A seminar on a KaiB-family target: binder substitutions and their predicted effects

The target was a circadian clock KaiB family protein from an Actinomycetota bacterium, possibly one domain of a longer chain. The best-known KaiB belongs to the cyanobacterial circadian clock.

Target sequence: MNVGDEMATYSYRIYVVANRPSSRAALDNLRALCEASVPGDYELEVVDVLHQPDRAEVARIMVTPTVVKLAPLPRRRVIGDLSDRRLAAIALDLFGHEDEATRGGMR

The binder's site on the target combined two kinds of surface. One was greasy: Val63, Val78, Ile79, Leu87 and Ala88, with Met62 beside them. The other was strongly positive, with Arg20, Arg60, Arg75, Arg76 and Arg77, while Glu57 supplied a negative charge nearby. Exposed strand and loop backbone offered further hydrogen bonds.

The binder was a 63-residue miniprotein.

Starting binder sequence: DEESEDDEELRRLVEEFLDHLEAMGGFVNRRRSLRNLERWRRIIERNGGIYGPIYVYDDEDEQ

The two are predicted to dock like this:
């Protein structure tokens, strides 16, 4: 059952307006966070809300950039360009991952 | 029609919030946002204010 052919453990979708520098910054920051925390174990989907407005409407996206953590549970939505790497890592459940072994002894 | 001071203050806070998001370069669906003041109030309360680089909420705010 644990043969490791499961999908990536972390799954994110980012809603953006592609022609805005802040959207490019948010995407770059999200990629950097995932590579630092869970390299090779994440999936990332980009949705341009002007190109795919129906998808943004169904997801009830009112502002961009907005990141949705689809997996693992719990799900989260995060508004912001993720420029504060520490706050973004905490919000997206990526902060404690690189540090889990050292924190395990503290309780 | 009379608006309470609290309702007008919330609308002002949400407008400041949306202005802040646009100042950071975000795209804001302002019309839809201003029709959803209660949803924004919950998001703002959850995050402790309207000025910050990040706001976290969950899908259960979907209603």
């Amino acid at each position: 059952m644990n043969v490791g052919d499961e999908m990536a453990t972390y799954s994110y979708r980012i809603y953006v307006v592609a022609n805005r520098p802040s959207s490019r910054a948010a995407l770059d920051n999200l990629r950097a966070l995932c590579e630092a925390s869970v390299p090779g174990d994440y999936e990332l989907e980009v949705v341009d809300v002007l190109h795919q407005p129906d998808r943004a409407e169904v997801a009830r996206i009112m502002v961009t950039p907005t990141v949705v953590k689809l997996a693992p549970l719990p799900r989260r939505r995060v508004i912001g360009d993720l420029s504060d790497r520490r706050l973004a890592a905490i919000a997206l459940d990526l902060f404690g991952h690189e540090d889990e072994a050292t924190r395990g002894g503290m309780r | 029609d009379e608006e309470s001071e609290d309702d007008e203050e919330l609308r002002r806070l949400v407008e400041e919030f949306l202005d802040h998001l646009e100042a950071m370069g975000g795209f804001v669906n302002r019309r839809r946002s201003l029709r959803n003041l209660e949803r924004w109030r919950r998001i703002i309360e959850r995050n402790g204010g309207i000025y910050g680089p990040i706001y976290v909420y969950d899908d259960e705010d979907e209603q």

In the starting model, binder Tyr55 and Tyr57 paired through their backbones with target Ile79 and Arg77, while binder Trp40 covered Met62, Val63 and Ile79. Everything said here about structure and binding was computed; none of it was measured at the bench. Each candidate was compared with the parent, the best design up to that point.

1. The first candidate carried two substitutions, p.Arg32Asn and p.Val56Phe. In the parent, binder Arg32, on the second helix, formed a salt bridge with target Glu57 and packed against Met62, though it also sat near the like-charged Arg60. Binder Val56, on the strand, packed on target Arg76 and Ala91. The pair was predicted to destabilize the complex by a large margin, and the parent was kept. Asn32 was left with only marginal contact, and Phe56 held Ala91 but not Arg76. Losing the positive charge opposite Glu57 probably hurt, but the two effects could not be separated.

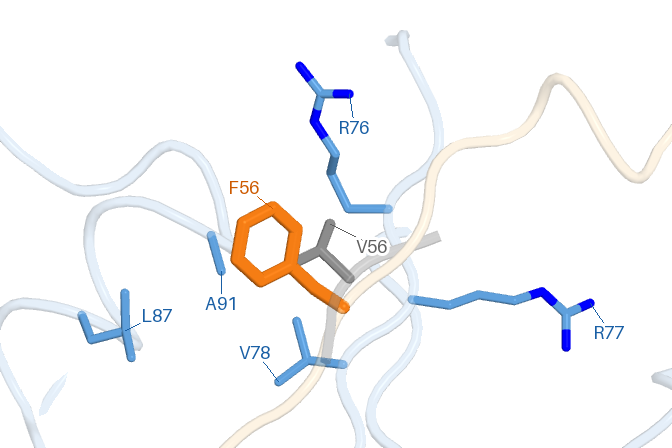
Close-up of p.Val56Phe near target Arg76, Val78 and Ala91, with the old side chain in gray, the new one in orange and the target's residues in blue. Here and below, any dashes link polar atoms that lie close in one sampled model; the text goes by what most predictions agree on, which may be fewer bonds.

2. Next came p.Arg32Lys with p.Ser33Gly, both on the second helix. Arg32 had the contacts just described, and its neighbor Ser33 only grazed target Met62. This candidate ranked lower than the parent, which stayed in place. Lys32 preserved the salt bridge with Glu57 but no longer packed on Met62, and binder Gly26 lost its backbone hydrogen bond to target Arg20. Since the charge was conserved, the lost packing may have mattered more, though Ser33 had changed too.

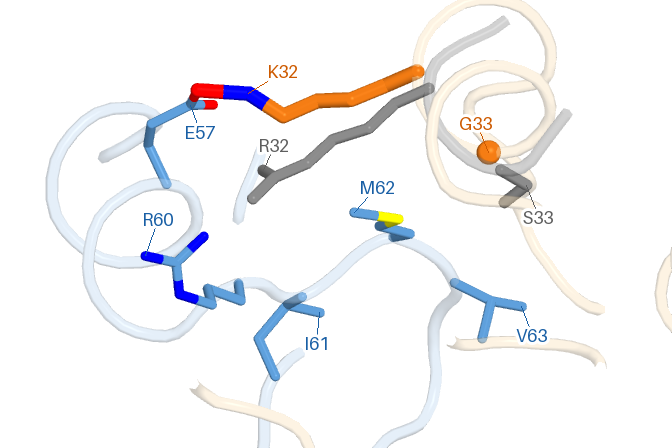
Close-up of p.Arg32Lys and p.Ser33Gly, with target Glu57, Arg60 and Met62 among the residues drawn.

3. Attention then moved to the loop after the first helix, with p.Gly26Val and p.Phe27Asp. Gly26 gave a backbone hydrogen bond to target Arg20. Phe27 packed on target Val17, Arg20 and Val49, and its backbone paired with that of Thr64. Together the substitutions were predicted to stabilize the complex, and this candidate became the parent. Val26 now packed on Val63, while Asp27 formed a salt bridge with Arg20 and kept the Thr64 pairing. Some packing by binder Leu21 and Asn29 was lost. An acid facing an arginine was a plausible source of the gain, but the pair was tested only as a unit.

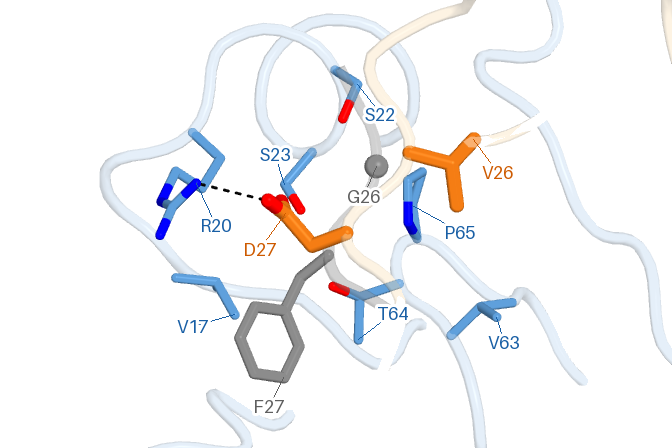
Close-up of p.Gly26Val and p.Phe27Asp, with target Arg20, Val63 and Thr64 among the residues drawn.

4. The fourth candidate had a single substitution, p.Trp40Phe, on the third helix. Trp40 packed on target Met62, Val63 and Ile79. The predicted binding was essentially unchanged, so the parent remained. Phe40 still covered Met62 and Val63 but gave up Ile79. A smaller ring was apparently enough here, perhaps because it was still aromatic and greasy.

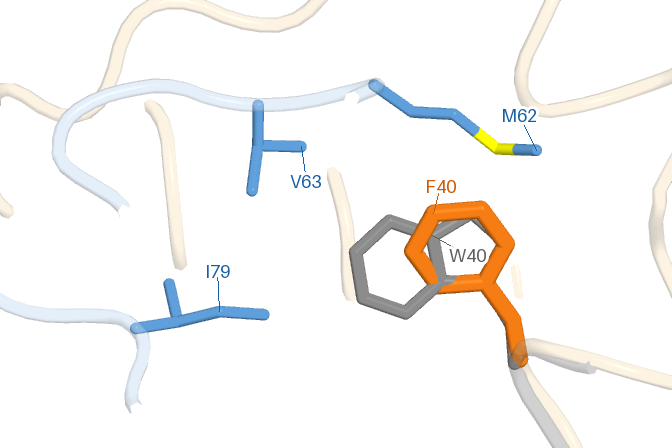
Close-up of p.Trp40Phe beside target Met62, Val63 and Ile79.

5. Two neighbors changed in the next candidate: p.Ile54Trp and p.Tyr55Ile. Ile54 packed on target Val78, Leu87 and Ala88; Tyr55 packed on Ile79 and paired with its backbone. The candidate was predicted to bind more weakly, and the parent was retained. Yet Trp54 touched more of the target than Ile54 had, adding Gly80, Leu82, Ser83 and Asp84, and Ile55 kept both of its predecessor's interactions. The contacts therefore did not account for the result. Loss of the aromatic ring at position 55 was one possibility, the bulk of Trp54 another.

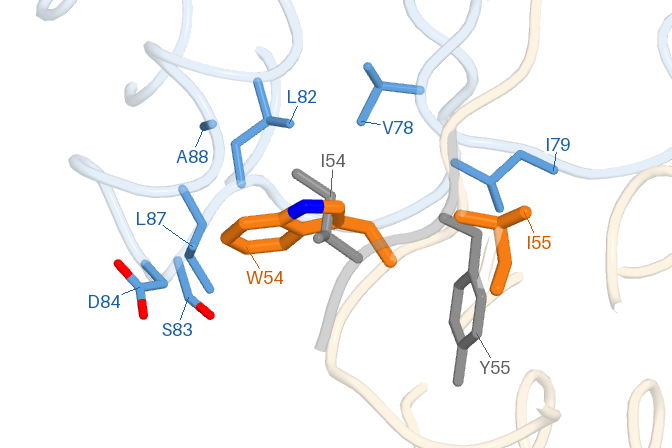
Close-up of p.Ile54Trp and p.Tyr55Ile, with target Val78, Ile79, Leu87 and Ala88 among the residues drawn.

6. Then p.Asp59Gly was tried alone. Asp59, in the loop after the strand, formed a salt bridge with target Arg77 and packed on it. Removing its side chain was expected to hurt, and the substitution was not carried forward. Gly59 made only slight contact with Arg75 and Arg77. The likely reason was simple: a negative charge had been taken away from a positive patch.

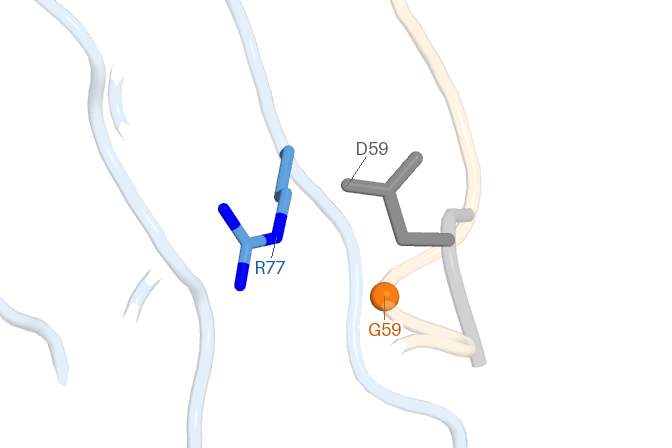
Close-up of p.Asp59Gly beside target Arg77.

7. The next candidate returned to the strand with p.Tyr55Gln. As before, Tyr55 packed on target Ile79 and paired with it backbone to backbone. Predicted binding fell sharply, and the parent stood. Gln55 lost both interactions, and binder Ile54 shifted onto Ile79 while letting go of Val78 and Leu87. A polar side chain probably suited this greasy spot poorly, and here no second substitution clouded the reading.

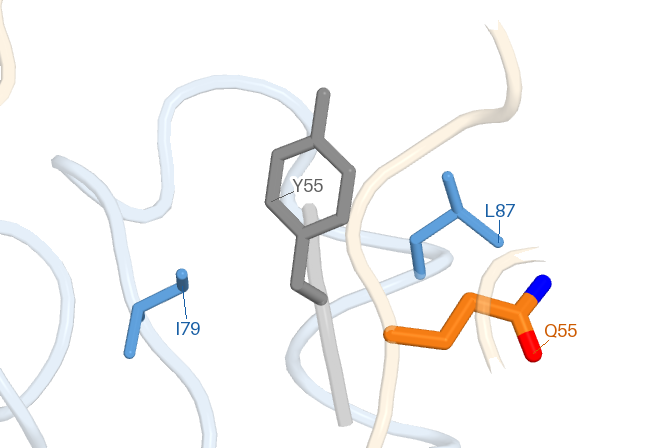
Close-up of p.Tyr55Gln with target Ile79 and Leu87.

8. The eighth substitution, p.His20Val, lay on the first helix, where His20 had no lasting contact with the target. It was predicted to bind more tightly than the parent and took over that role. Val20 did not touch the target either, so the interface offered no explanation. An effect within the binder itself was conceivable, but the contacts could not show one.

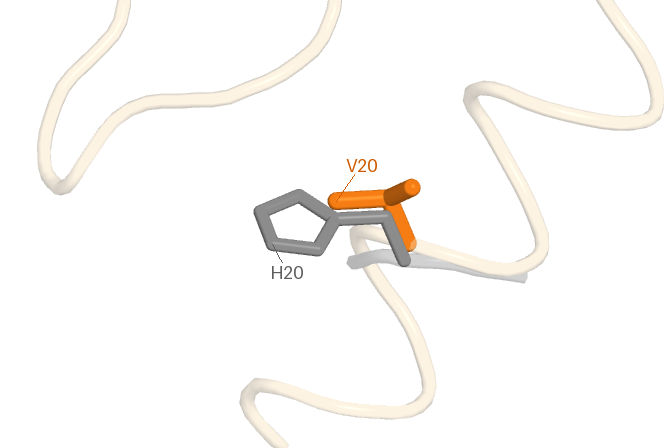
Close-up of p.His20Val, with no target residue near enough to be drawn.

9. The following candidate combined p.Met24Glu and p.Arg39Ile. Met24, on the first helix, made no consistent target contact. Arg39, on the third, used its side chain to hydrogen-bond to the backbone of target Arg60 and packed on Arg60 and Met62, despite the like charges of Arg60 and Arg77 nearby. The candidate ranked far lower, leaving the parent unchanged. Ile39 packed only on Met62, and Glu24 still touched nothing steadily. Isoleucine cannot replace a side-chain hydrogen bond, which probably contributed, although Glu24 could not be ruled out.

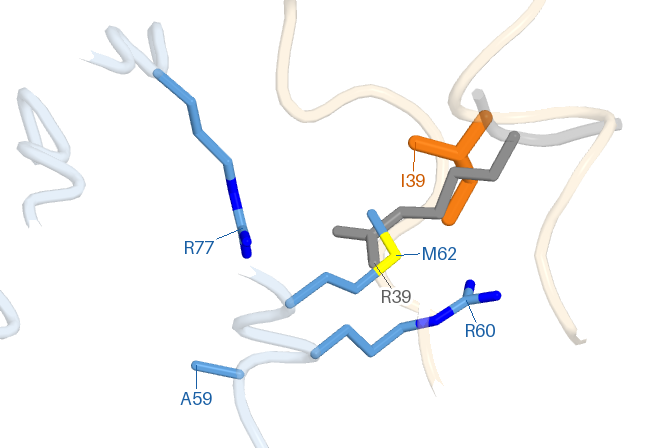
Close-up of p.Arg39Ile, with target Ala59, Arg60, Met62 and Arg77 drawn.

10. Position 39 came up again in p.Arg39Lys, this time with p.Asp58Lys. Arg39 had the contacts just listed, and Asp58 lay at the fringe of target Arg75, Arg76 and Arg77. The pair was predicted to destabilize the complex severely, and it was dropped. The model did not settle on a reliable arrangement, so no new contacts could be described. Swapping an acid for a lysine beside three arginines would be expected to add repulsion, but the share due to Lys39 stayed unknown.

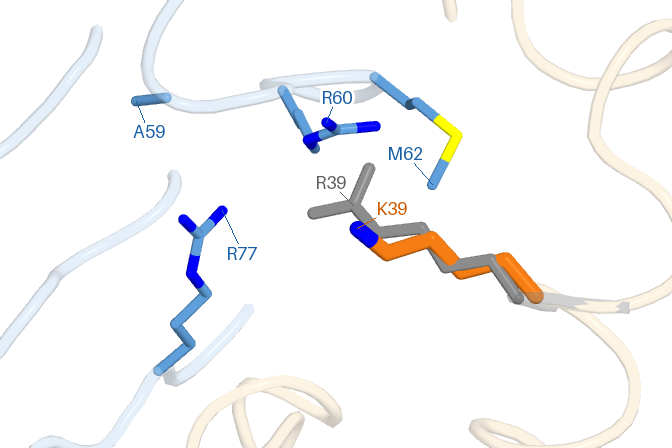
Close-up of p.Arg39Lys, with target Ala59, Arg60, Met62 and Arg77 drawn.

11. Here p.Asp27Glu was joined by p.Trp40Met. Asp27 held target Arg20 by a salt bridge and by packing, and its backbone paired with Thr64; Trp40 covered Met62, Val63 and Ile79. The combination was expected to hurt, and the parent was kept. Glu27 retained the salt bridge and the backbone pairing but not the packing. Met40 reached only Met62, although binder Ile43 now packed on Ile79. Loss of the aromatic ring at position 40 may have weakened the greasy contact, but Glu27 shared the candidate.

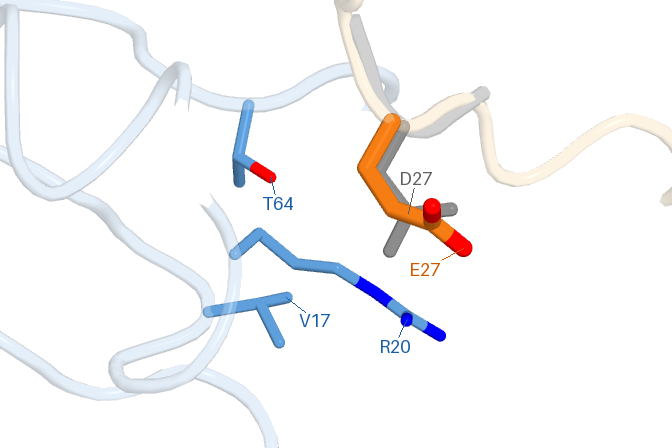
Close-up of p.Asp27Glu near target Val17, Arg20 and Thr64.

12. A lone p.Val26Tyr followed. In the parent, Val26 packed on target Val63 and Ile79. The candidate was predicted to bind about as well as the parent, which therefore stayed. Tyr26 turned to other partners, packing on Ser22, Pro65, Gly80 and Asp81, with a side-chain hydrogen bond to the backbone of Asp81. Binder Leu21, Asp27 and Asn29 also picked up packing on Val63, Val17 and Met62, respectively. The new contacts seemingly just balanced those given up.

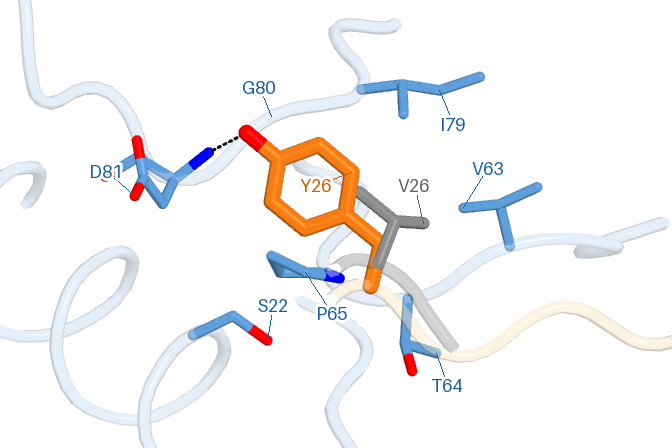
Close-up of p.Val26Tyr, with target Ser22, Val63, Pro65, Ile79 and Asp81 among the residues drawn.

13. Another candidate joined p.Val26Ile to p.Ile54Met. Val26 packed on target Val63 and Ile79, and Ile54 on Val78, Leu87 and Ala88. This one was predicted to stabilize the complex, and it became the new parent. Both new residues touched exactly the same target residues as the old ones, so the contact pattern did not explain the gain. Both substitutions did keep a greasy side chain on a greasy surface, and neither was tested apart from the other.

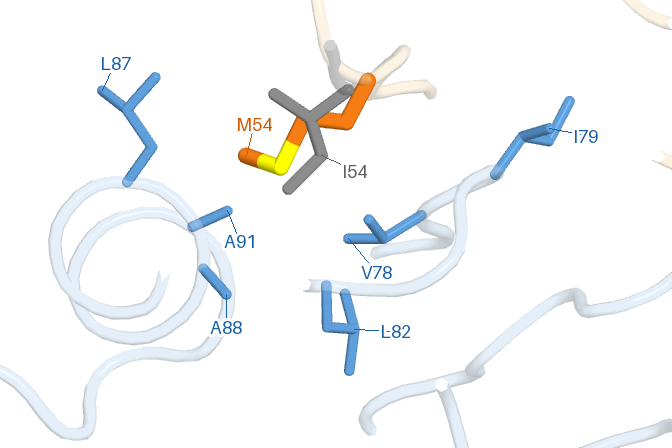
Close-up of p.Ile54Met, with target Val78, Leu87 and Ala88 among the residues drawn.

14. Trp40 was revisited with p.Trp40Tyr. It still packed on target Met62, Val63 and Ile79. The predicted ranking barely moved, and the parent held its place. Tyr40 packed only on Met62, while binder Asn36 gained a hydrogen bond to Arg60. That new bond may have offset the lost packing.

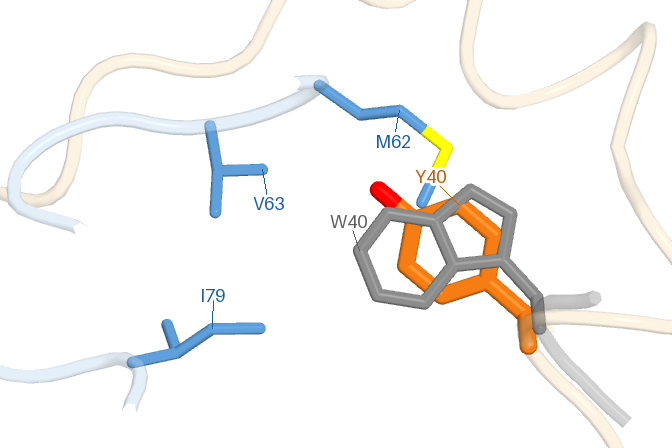
Close-up of p.Trp40Tyr beside target Met62, Val63 and Ile79.

15. The next candidate paired p.Ile26Tyr with p.Arg32Lys. Ile26 packed on target Val63 and Ile79. In this parent, Arg32 used its side chain to hydrogen-bond to the backbone of Ile61 and packed on Met62. Computed binding was again level with the parent, and nothing was carried forward. Tyr26 packed on Ser22, Pro65, Gly80 and Asp81 and bonded to the Asp81 backbone, while Lys32 formed a salt bridge with Glu57 and stayed on Met62. Keeping a positive charge at position 32 probably helped preserve the balance.

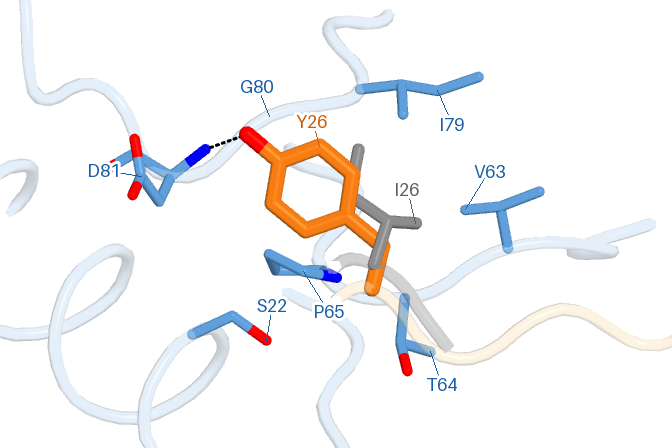
Close-up of p.Ile26Tyr, with target Ser22, Pro65, Gly80 and Asp81 among the residues drawn.

16. Then came p.Asp27Gln on its own. Asp27 was still bridged to target Arg20, packed on it, and paired with the Thr64 backbone. No meaningful change was predicted, so the parent continued. Gln27 replaced the salt bridge with a hydrogen bond to Arg20 and kept the other two interactions. A polar, uncharged side chain could evidently serve in the model, perhaps because it still bonded to the arginine.

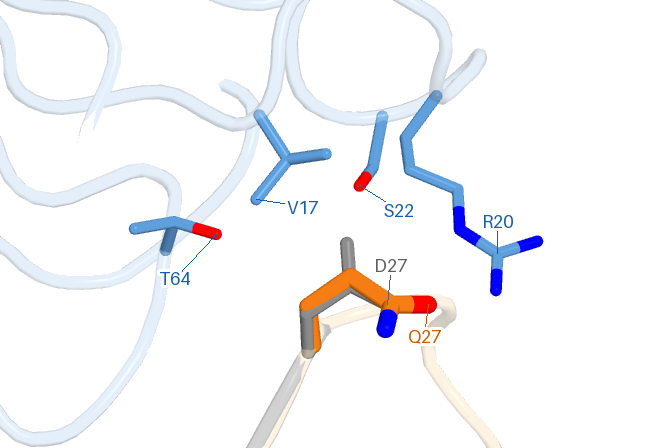
Close-up of p.Asp27Gln near target Val17, Arg20, Ser22 and Thr64.

17. On the strand, p.Tyr57Ile was examined alone. Tyr57 paired through its backbone with target Arg77 and packed on Arg77 and Ile79. The candidate was predicted to bind much more weakly, and the parent was retained. Ile57 nevertheless kept all of those contacts, and binder Asp59 and Glu62 gained packing on Arg75 and Arg77. The contact pattern thus failed to explain the drop; losing the large aromatic ring was the most evident chemical difference.

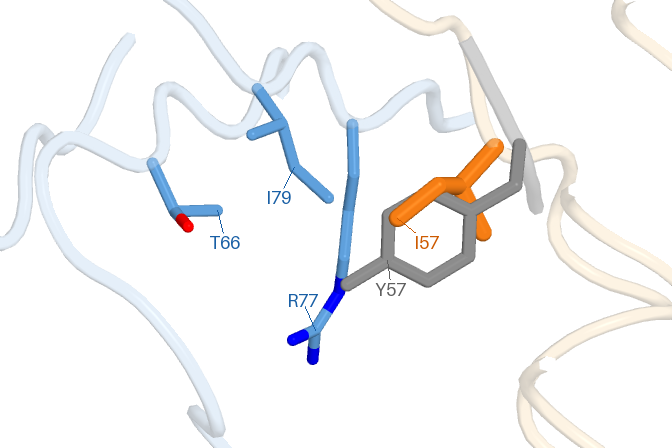
Close-up of p.Tyr57Ile with target Thr66, Arg77 and Ile79.

18. This candidate combined p.Asn29Val and p.Arg39Asp. Asn29 paired with the backbone of target Met62, and Arg39 made its usual side-chain bond to the Arg60 backbone while packing on Arg60 and Met62. A large loss was predicted, and the parent remained. Val29 kept the backbone pairing. Asp39 formed a salt bridge with Arg60, but the earlier bond and packing were gone. The shorter acid probably could not make up for arginine's several roles, though Val29 may also have contributed.

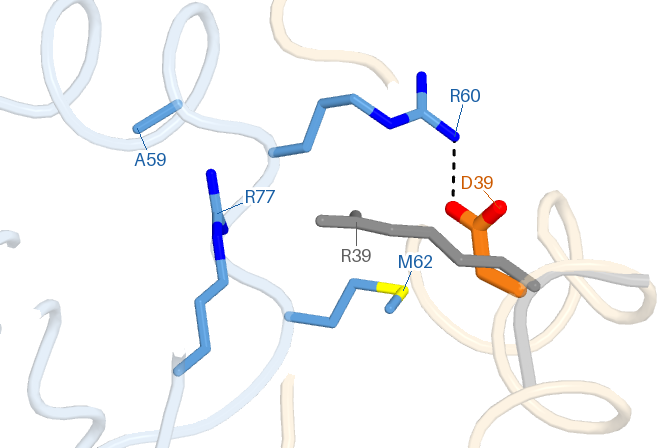
Close-up of p.Arg39Asp, with target Ala59, Arg60, Met62 and Arg77 drawn.

19. The last candidate held p.Ser33Tyr and p.Met54Val. Ser33 merely brushed target Met62, whereas Met54 packed on Val78, Leu87 and Ala88. The pair ranked far below the parent and was rejected. No dependable arrangement emerged from the model, so the new contacts were unknown. Valine is smaller than methionine and may have filled the greasy site less well, but the much bulkier Tyr33 was an equally open explanation.

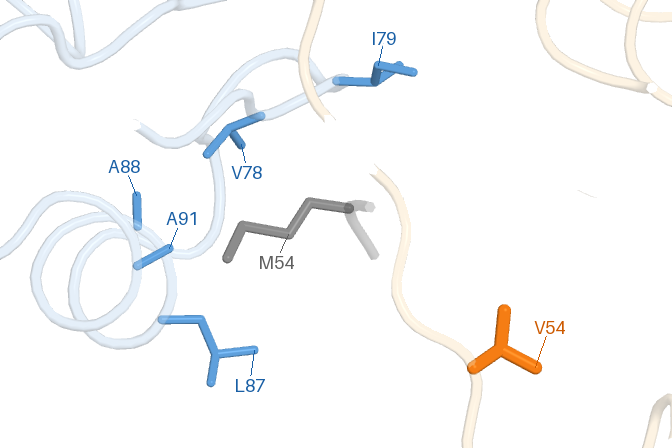
Close-up of p.Met54Val, laid onto the earlier design's pose, with target Val78, Leu87 and Ala88 among the residues drawn.

The best design overall was therefore the parent set by the thirteenth candidate. It differed from the start by p.His20Val, p.Gly26Ile, p.Phe27Asp and p.Ile54Met, and was predicted to bind far more tightly than the starting design.

Final binder sequence: DEESEDDEELRRLVEEFLDVLEAMGIDVNRRRSLRNLERWRRIIERNGGIYGPMYVYDDEDEQ

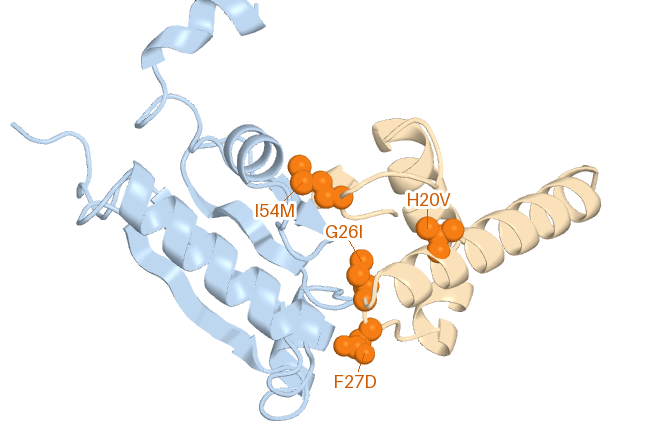
The whole final complex, with the target in pale blue, the binder in pale orange and the side chains that differ from the start shown as orange spheres.

What, then, did this target want from a binder? The predictions favored tyrosine at binder positions 55 and 57, along the target strand carrying Arg77 and Ile79. Tyr55Gln and Tyr57Ile each cost a great deal on their own. At position 40 they favored an aromatic residue over Met62: tryptophan, phenylalanine and tyrosine ranked alike, while methionine did worse in a paired test.

Around the arginines, the predictions favored a partner that could answer positive charge. Aspartate at 59 faced Arg77, and its loss alone hurt. At 27, aspartate and glutamine served Arg20 equally well; glutamate was tested only alongside Trp40Met.

Arginine was favored at 39, where its side chain bonded to the Arg60 backbone. Isoleucine, lysine and aspartate all fared far worse, though always with a second substitution present. At 32, a positive residue able to pack on Met62 looked sensible, and lysine was tolerated in one pairing but not in another.

Greasy side chains suited positions 26 and 54. Valine, isoleucine and tyrosine all worked at 26, and methionine belonged to the best design at 54. Tryptophan and valine at 54 appeared only in paired candidates that lost ground.

The predictions advised against polar replacements at 55, against removing the acid at 59 and, more tentatively, against adding positive charge near Arg75, Arg76 and Arg77. They also left a caution: His20Val helped without touching the target, and Tyr57Ile failed with its contacts intact, so a list of contacts was never the whole story.